# Side-chain swaps in a minibinder against a Blastococcus head-tail adaptor protein

Target, the head-tail adaptor protein (possibly one domain of it): MRVPSQLLRQHVQVRDRTEDLGDGPGYGTSRRVRCRLDWRTQLVRTSSGEDITVVGTMLIRPETSLAAGAEVTIDGDARTVVDVVPIFGPGAKLAGRTGLIQ

Starting binder, 93 residues: MKNLKFLYEQEKYLKFVLKQIEKLGVNTKIAKELKQFIKELINFIQEARDRLEKMSDEEYKKEKEKFIRDIKQWMELFRQMLEVFIEDLEKNQ

Structure prediction before any mutation:
């Protein structure tokens, strides 16, 4: 069981965070990521079990690359992925992931 | 002791919705994916119920909330997929 592809009808630009070389964080090349956005202030639970408030979430396929620290640009507004939480299906198989955006 | 009512209720509801969708006879990509998703979710709930029944009462008390949380997460995804399906039906009026 996997996140249904027909849910994923939106795209956002994502840049991965690169190593800090003394001048603060940098970002890599921008890529377009297919997702489902839930853009509203909400309380969510992180992968560590902490409850945080986010401005939105992005639902992605399990094979989609996304990591904490990445920059997401939505309608010209840059935001940060603060955590990526797995969605498990039967047999603890990775079925999708949720990017938490602040 | 063990209370699996929530799981039986979700399964019953999903089976009902699946039958209603089948009666509509819609064969769009969204309809096909929604029906497959419902069938898989019913199986997942049945497997979860079987596991909770077979475990010890002590283990059940420890594990039940995890199973309920996982099923609620998948039911929310189902709700979202149903919204997409309904929106598609409205476009095809």
């Amino acid at each position: 069981m996997r996140v249904p592809s027909q849910l994923l009808r939106q795209h956002v630009q994502v840049r991965d965070r690169t190593e800090d070389l003394g001048d603060g964080p940098g970002y890599g090349t921008s890529r377009r990521v297919r997702c489902r956005l839930d853009w509203r202030t909400q309380l969510v639970r992180t992968s560590s079990g902490e409850d945080i408030t986010v401005v939105g979430t992005m639902l992605i396929r399990p094979e989609t690359s996304l990591a904490a620290g990445a920059e997401v640009t939505i309608d010209g507004d840059a935001r940060t992925v603060v955590d990526v939480v797995p969605i498990f299906g039967p047999g603890a198989k990775l079925a999708g992931r949720t990017g938490l955006i602040q | 002791m063990k209370n699996l009512k929530f799981l039986y209720e979700q399964e019953k509801y999903l089976k009902f919705v699946l039958k209603q969708i089948e009666k509509l006879g819609v064969n769009t990509k969204i309809a096909k994916e929604l029906k497959q998703f419902i069938k898989e979710l019913i199986n997942f709930i049945q497997e979860a119920r079987d596991r909770l029944e077979k475990m010890s009462d002590e283990e059940y008390k420890k594990e039940k909330e995890k199973f309920i949380r996982d099923i609620k997460q998948w039911m929310e995804l189902f709700r979202q997929m149903l919204e997409v399906f309904i929106e598609d039906l409205e476009k095809n009026q």

The site comprised the target's N-terminal stretch, Met1 to Arg9, and nearby strands bearing Arg36 and Ile87 to Pro90. The binder faced it with helix 2 (including positions 29 to 44) and helix 3 (including 69 to 91). All structures and binding changes here were computed, not measured.

## Valine in place of Ile30, tyrosine in place of Phe44

On binder helix 2, Ile30 had touched target Gln6 and Arg9, and Phe44 had covered target Met1, Gly89 and Pro90. Introducing both swaps increased predicted affinity, and they were carried forward. Valine retained only Gln6, while tyrosine kept the old ring's partners. These contacts did not explain the gain.

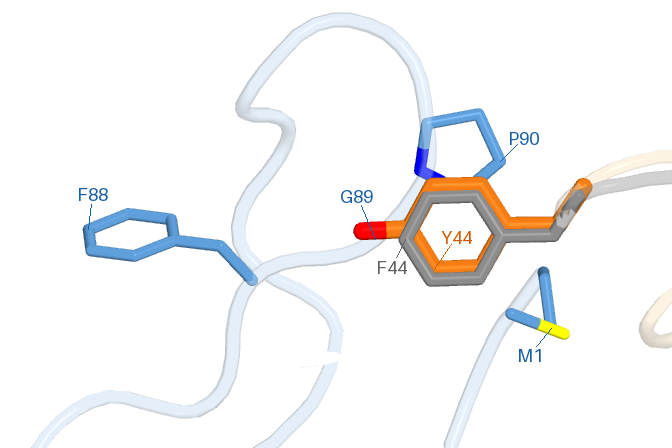
Tyrosine replacing Phe44 near target Met1, Gly89 and Pro90, with the old side chain gray, the new orange and target residues blue. In every panel, a dashed line is a polar contact in that particular model; only those that persist from model to model count as bonds in the text.

## Asparagine in place of Lys29, glutamine in place of Glu40, methionine in place of Leu77

Binder Lys29 had rested on target Gln6 and Glu40 on target Met1, while Leu77 grazed target Val3, Leu7 and Leu59. With these swaps, the binder was predicted to bind about as tightly, so none was kept. Methionine settled against Val3, Pro4 and Leu7, glutamine kept Met1, and asparagine nearly lost Gln6. Gains and losses may have cancelled.

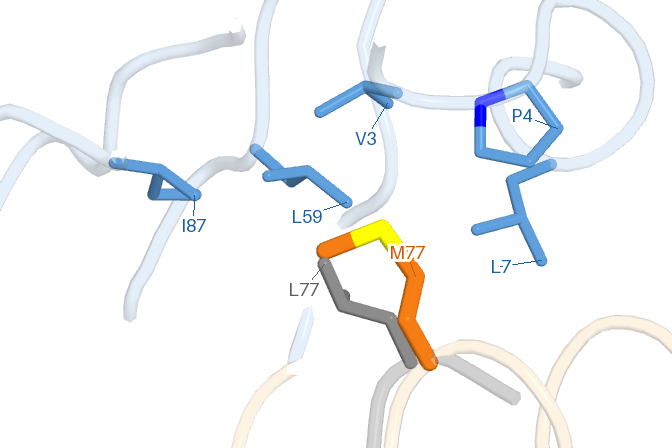
Methionine replacing Leu77 near target Val3, Pro4 and Leu7.

## Asparagine in place of Asp70, leucine in place of Trp74

On binder helix 3, Asp70 had lacked a steady partner. Trp74 had spanned target Met1 to Val3, Ile87 to Gly89 and Ala95, hydrogen-bonding to Phe88's backbone. Put simply, the pair made the modelled binder stick more tightly, and this became the best design so far.

Leucine touched only Met1 and asparagine brushed Phe88. Binder Leu77 now met target Leu59 and Ile87, though Tyr44 left Met1. Removing the bulky indole may have let the helix seat better.

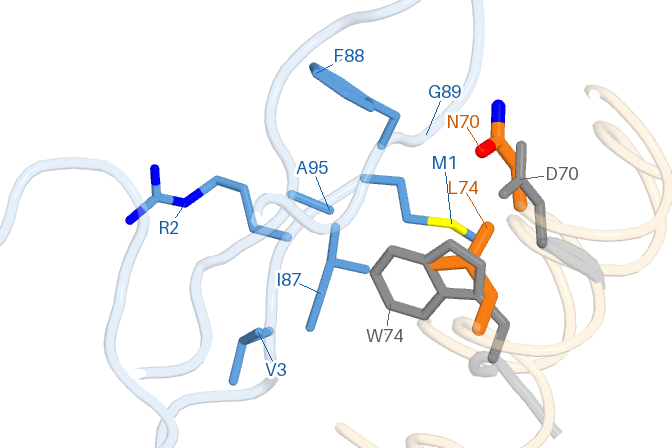
Leucine replacing Trp74 and asparagine replacing Asp70 near target Met1, Ile87 and Phe88.

## Tyrosine in place of Glu33, arginine in place of Leu41

Binder Glu33 had hydrogen-bonded to target Ser5 and the backbone of Ser5 and Gln6, while Leu41 touched target Met1. Introducing these swaps sharply decreased predicted affinity, and both were dropped. Tyrosine moved to target Met1 through Pro4, bonding to Arg2's backbone, and arginine left Met1. A carboxylate suits the exposed backbone NH groups where a helix begins, so losing it probably hurt.

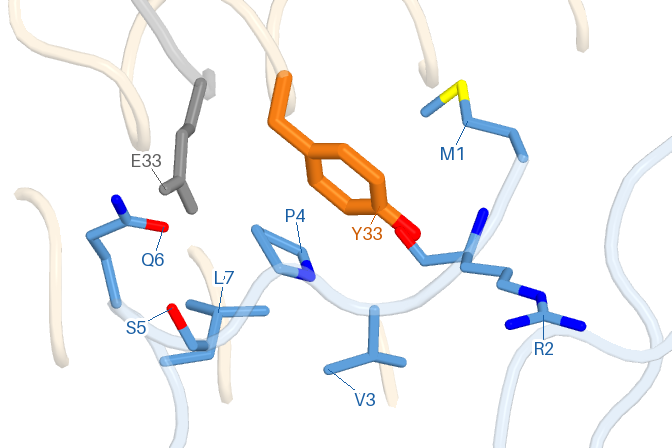
Tyrosine replacing Glu33 beside target Met1 to Leu7.

## Leucine in place of both Phe37 and Glu40

Both binder residues had touched target Met1, and Phe37 also Pro4. With the leucines, predicted binding was far weaker, and neither stayed. Both reached Met1, but position 37 lost Pro4. Aromatic rings stack well on proline, which may explain part of the loss.

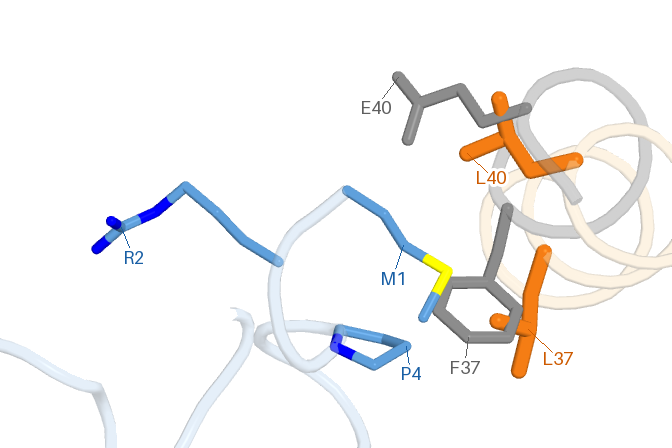
Leucines replacing Phe37 and Glu40 near target Met1 and Pro4.

## Leucine in place of both Val30 and Ile42

Binder Val30 had touched target Gln6, while Ile42 had no lasting contact. The swaps made the modelled binder stick much less tightly and were discarded. Leu30 kept Gln6 and Leu42 stayed off the target, but binder Glu33 lost its bond to Ser5's backbone and Phe37 left Pro4. Either swap could have nudged helix 2.

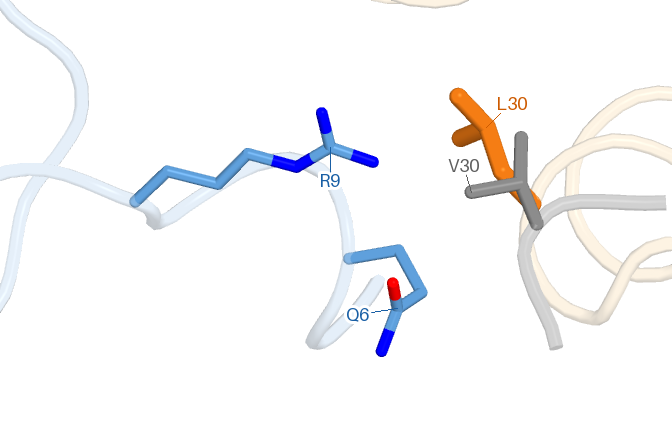
Leucine replacing Val30 near target Gln6 and Arg9.

## Glycine in place of Glu33, valine in place of Tyr44

Binder Glu33 had held target Ser5 and Gln6, and Tyr44 had covered target Gly89 and Pro90. Introducing the smaller residues greatly decreased predicted affinity, so neither was retained. Glycine made no steady contact and valine reached only Pro90. Helix 2 probably lost its grip at both ends of the site.

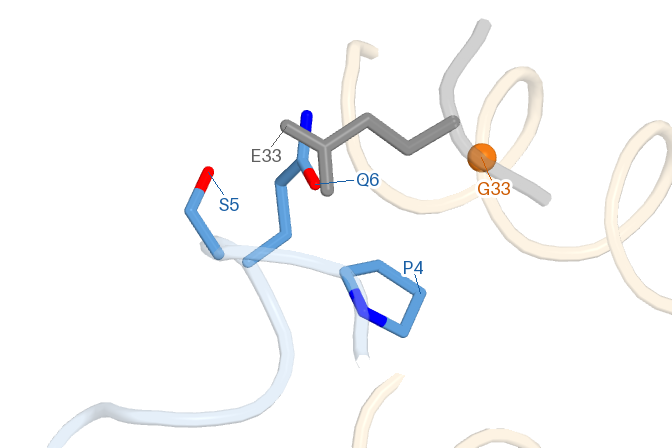
Glycine replacing Glu33 near target Ser5 and Gln6.

## Glutamate in place of Phe37, alanine in place of Tyr44, glutamine in place of Leu77

Binder Phe37 had touched target Met1 and Pro4, Tyr44 target Gly89 and Pro90, and Leu77 target Leu59 and Ile87. With these swaps, computed binding was far weaker, and the variant was set aside. No reliable bound arrangement emerged, plausibly because so much nonpolar surface had gone.

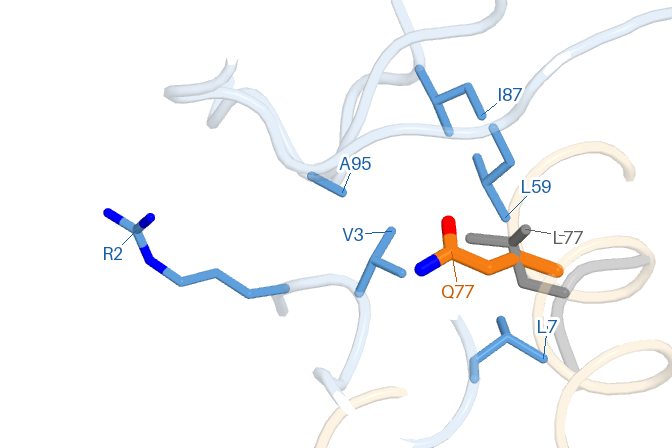
Glutamine replacing Leu77 near target Val3, Leu59 and Ile87.

## Tyrosine in place of both Glu33 and Leu74

Binder Glu33 had bonded to target Ser5 and Gln6, and Leu74 had touched target Met1. The tyrosines made the modelled binder stick far less tightly and were rejected. The binder shifted, with Tyr33 on Met1 and Pro4 and Tyr74 on target Phe88 to Pro90. Ring contacts apparently could not replace the glutamate's hydrogen bonds.

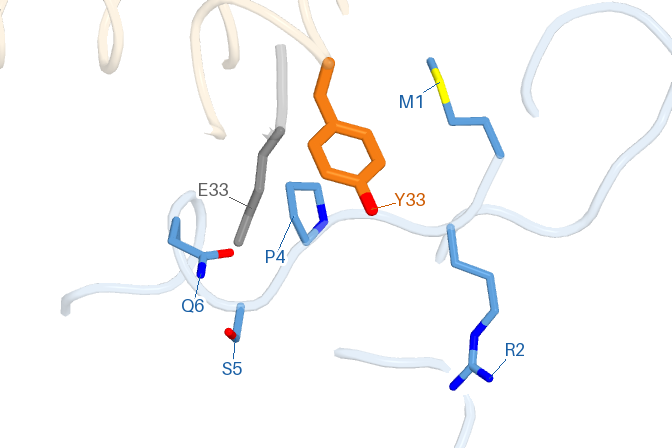
Tyrosine replacing Glu33 near target Met1, Pro4, Ser5 and Gln6.

## Asparagine in place of both Glu33 and Asp88

Binder Glu33 had gripped target Ser5 and Gln6, while Asp88 skimmed target Arg9. Introducing the amides sharply decreased predicted affinity, and neither was kept. Asn33 bonded to Gln6 but missed the backbone, and Asn88 lost Arg9. Asparagine, shorter and neutral, seemed a poor substitute for glutamate, though the charge lost at 88 may also have mattered.

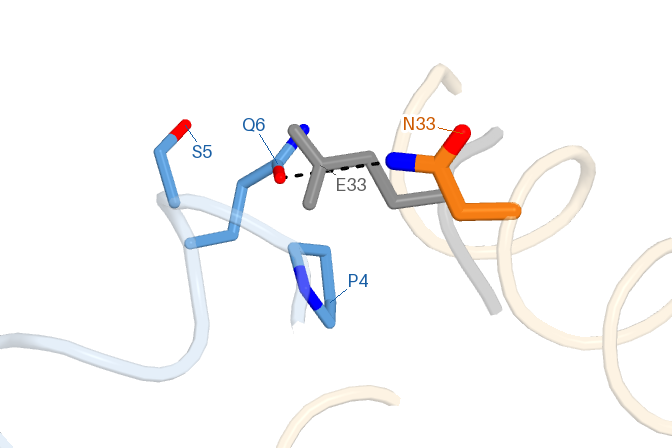
Asparagine replacing Glu33 near target Ser5 and Gln6.

## Phenylalanine in place of Tyr44, leucine in place of Gln73, valine in place of Leu77

Binder Tyr44 had covered target Gly89 and Pro90, Gln73 had skimmed target Pro86 to Phe88, and Leu77 had touched target Leu59 and Ile87. With these swaps, predicted binding was tighter, and this became the best design so far.

Phe44 regained target Met1, Leu73 lay against Ile87, and Val77 met Val3 and Leu59. Binder Asn70 now bonded to Phe88's backbone and Arg69 reached target Arg45, although Gln80 lost target Arg36. A better nonpolar fit was plausible, but no swap was isolated.

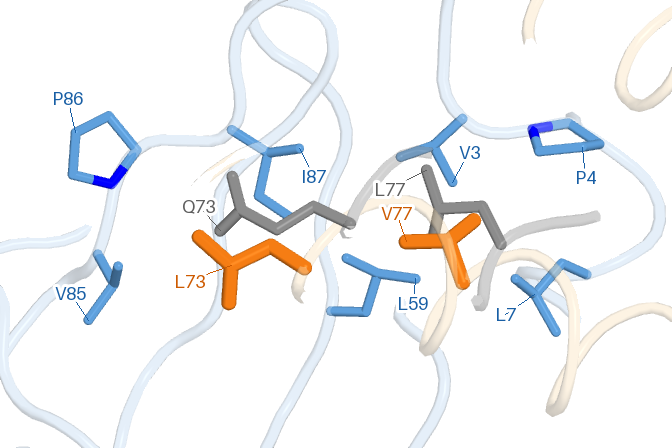
Valine replacing Leu77 and leucine replacing Gln73 near target Val3, Leu59 and Ile87.

## Leucine in place of Lys29, phenylalanine in place of Arg69

Binder Lys29 had leaned on target Gln6, and Arg69 on target Arg45. The swaps left the modelled binder sticking much as before and were not adopted. Both contacts persisted, and phenylalanine added target Val85. Neither position seemed to need its positive charge.

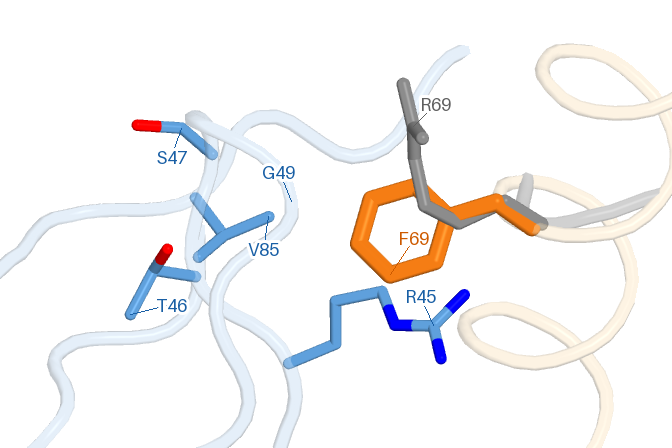
Phenylalanine replacing Arg69 near target Arg45 and Val85.

## Tryptophan in place of Phe37, tyrosine in place of Leu74, lysine in place of Gln80

Binder Phe37 had touched target Met1 and Pro4, Leu74 target Met1 and Ile87, and Gln80 target Leu7. Introducing these swaps greatly decreased predicted affinity, and all were dropped. Tryptophan spread across Met1 to Pro4, tyrosine turned to target Phe88 and Gly89, and lysine kept Leu7. Binder Glu33 lost its bonds to target Ser5, perhaps displaced by the added bulk.

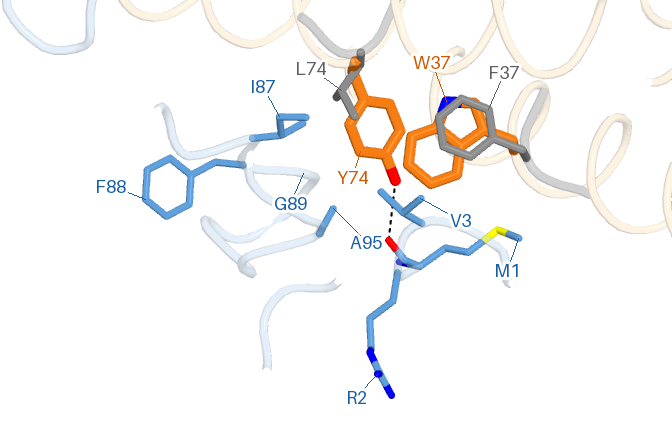
Tyrosine replacing Leu74 and tryptophan replacing Phe37 near target Met1, Phe88 and Gly89.

## Tyrosine in place of Glu33, glycine in place of Leu74

Binder Glu33 had bonded to target Ser5 and Gln6, while Leu74 bridged target Met1 and Ile87. With this pair, predicted binding was far weaker, so it was discarded. The complex could not be modelled with confidence. Besides the lost glutamate, glycine may have left a cavity and loosened helix 3.

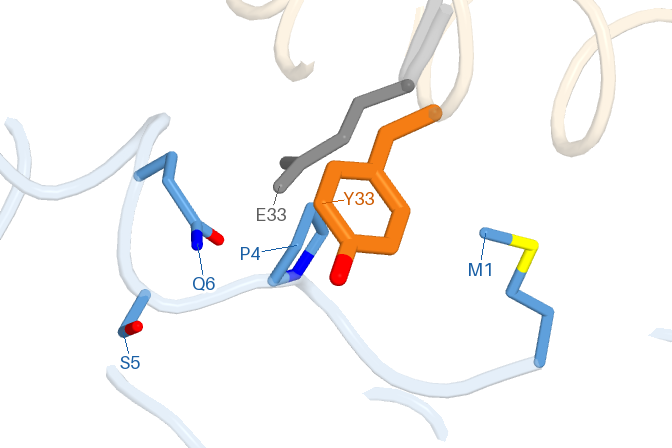
Tyrosine replacing Glu33 near target Pro4, Ser5 and Gln6.

## Glutamate in place of Lys29, leucine in place of Phe44

Binder Lys29 had touched target Gln6, and Phe44 target Met1, Gly89 and Pro90. The swaps left the modelled binder sticking about as tightly and were not carried forward. Glutamate kept Gln6, and leucine lost only Met1. Position 44 apparently did not require a ring.

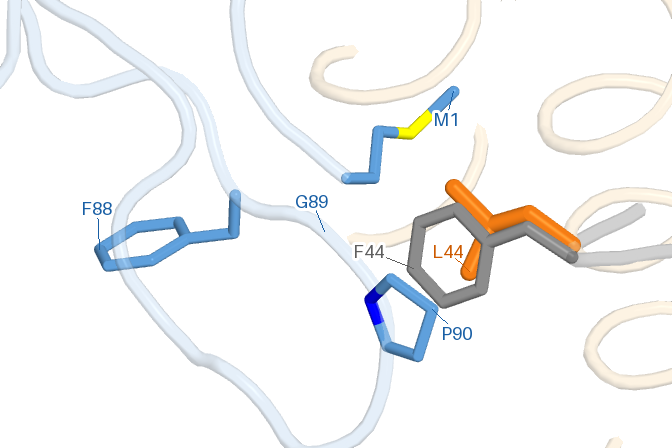
Leucine replacing Phe44 near target Met1, Gly89 and Pro90.

## Leucine in place of Glu40, methionine in place of Phe44, phenylalanine in place of Asn70

Binder Glu40 and Phe44 had shared target Met1, Phe44 had also covered Gly89 and Pro90, and Asn70 had bonded to target Phe88's backbone. Introducing these swaps sharply decreased predicted affinity, and none stayed. The binder docked differently: Leu40 and Met44 met target Pro4, and Phe70 met target Met1 to Val3, Ile87 and Ala95. The new ring, unable to hydrogen-bond, may have favored this rearrangement.

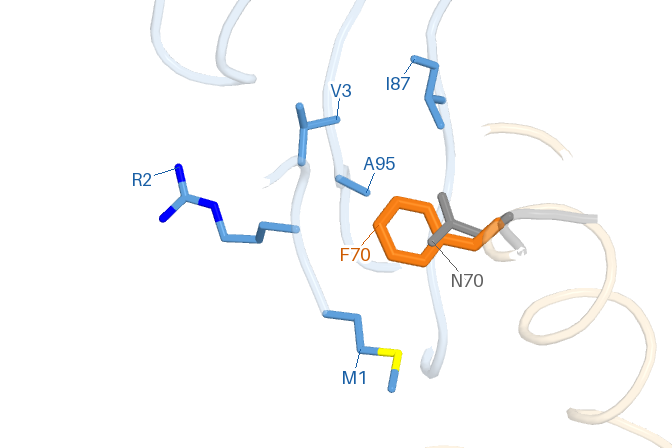
Phenylalanine replacing Asn70 near target Met1, Val3 and Ile87, with the old binder overlaid on the new pose.

## Tryptophan in place of Leu41, glutamate in place of Asn70

Binder Leu41 had touched target Met1, and Asn70 had bonded to target Phe88's backbone. With these swaps, computed binding was much weaker, and both were rejected. Tryptophan kept Met1, but glutamate only grazed Phe88, and binder Arg69 left target Arg45. Glutamate cannot donate a hydrogen bond as an amide can, which may have contributed.

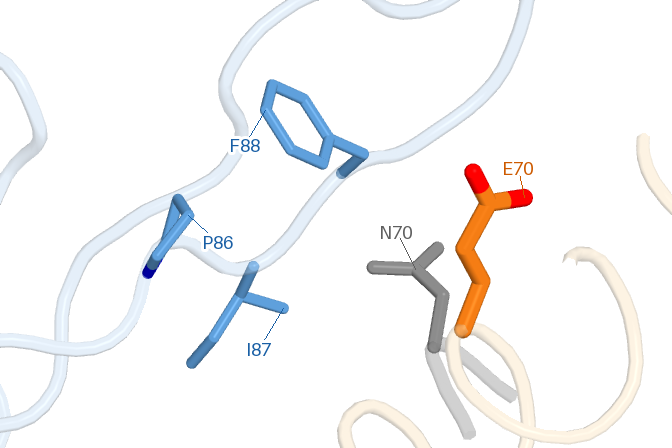
Glutamate replacing Asn70 near target Ile87 and Phe88.

## Isoleucine in place of both Val30 and Gln80, asparagine in place of Leu73

Binder Val30 had touched target Gln6, Leu73 target Ile87, and Gln80 target Leu7. The swaps made the modelled binder stick far less tightly and were dropped. Asn73 kept Ile87, Ile80 added target Arg36, and Ile30 only brushed Gln6 and Leu7. Binder Glu33 traded its bonds to Ser5 and the backbone for one to Gln6's side chain. As with leucine, extra bulk at 30 may have disturbed it, although the starting design had held those bonds with Ile30.

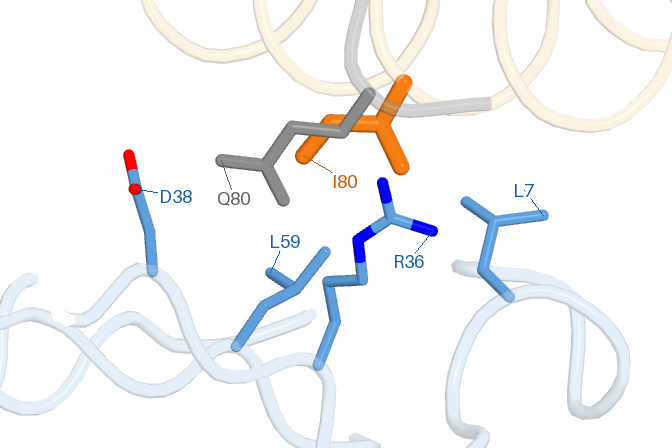
Isoleucine replacing Gln80 near target Leu7 and Arg36.

## The resulting design

The best design overall: MKNLKFLYEQEKYLKFVLKQIEKLGVNTKVAKELKQFIKELINFIQEARDRLEKMSDEEYKKEKEKFIRNIKLLMEVFRQMLEVFIEDLEKNQ

It differed from the start at Val30, Asn70, Leu73, Leu74 and Val77. Its predicted binding was far stronger, with a confidently modelled interface.

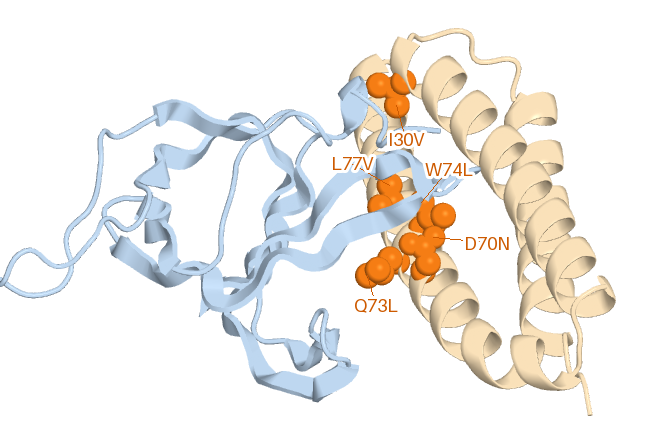
The final complex, with the target pale blue, the binder pale orange and changed side chains as orange spheres.

## What this target wants

On binder helix 2, the predictions favored glutamate at 33, hydrogen-bonded to target Ser5 and the Ser5–Gln6 backbone, with a small valine at 30. Every variant lacking Glu33 fared far worse, though each carried another swap. Phe37, Glu40 and Leu41 surrounded target Met1, with Phe37 also on Pro4. Position 44 suited phenylalanine, tyrosine or leucine over target Gly89 and Pro90.

On helix 3, they favored asparagine at 70 for target Phe88's backbone and modest aliphatic residues at 73, 74 and 77 against target Met1, Val3, Leu59 and Ile87. Binder Met81 covered target Pro4, Gln6 and Leu7, while Glu83 and Asp88 formed salt bridges with target Arg36 and Arg9. Positions 29 and 69 appeared tolerant.

The predictions argued against replacing Glu33 or Phe37, putting large rings or glycine at 74, and making the nonpolar center polar. Extra contacts alone did not ensure tighter predicted binding.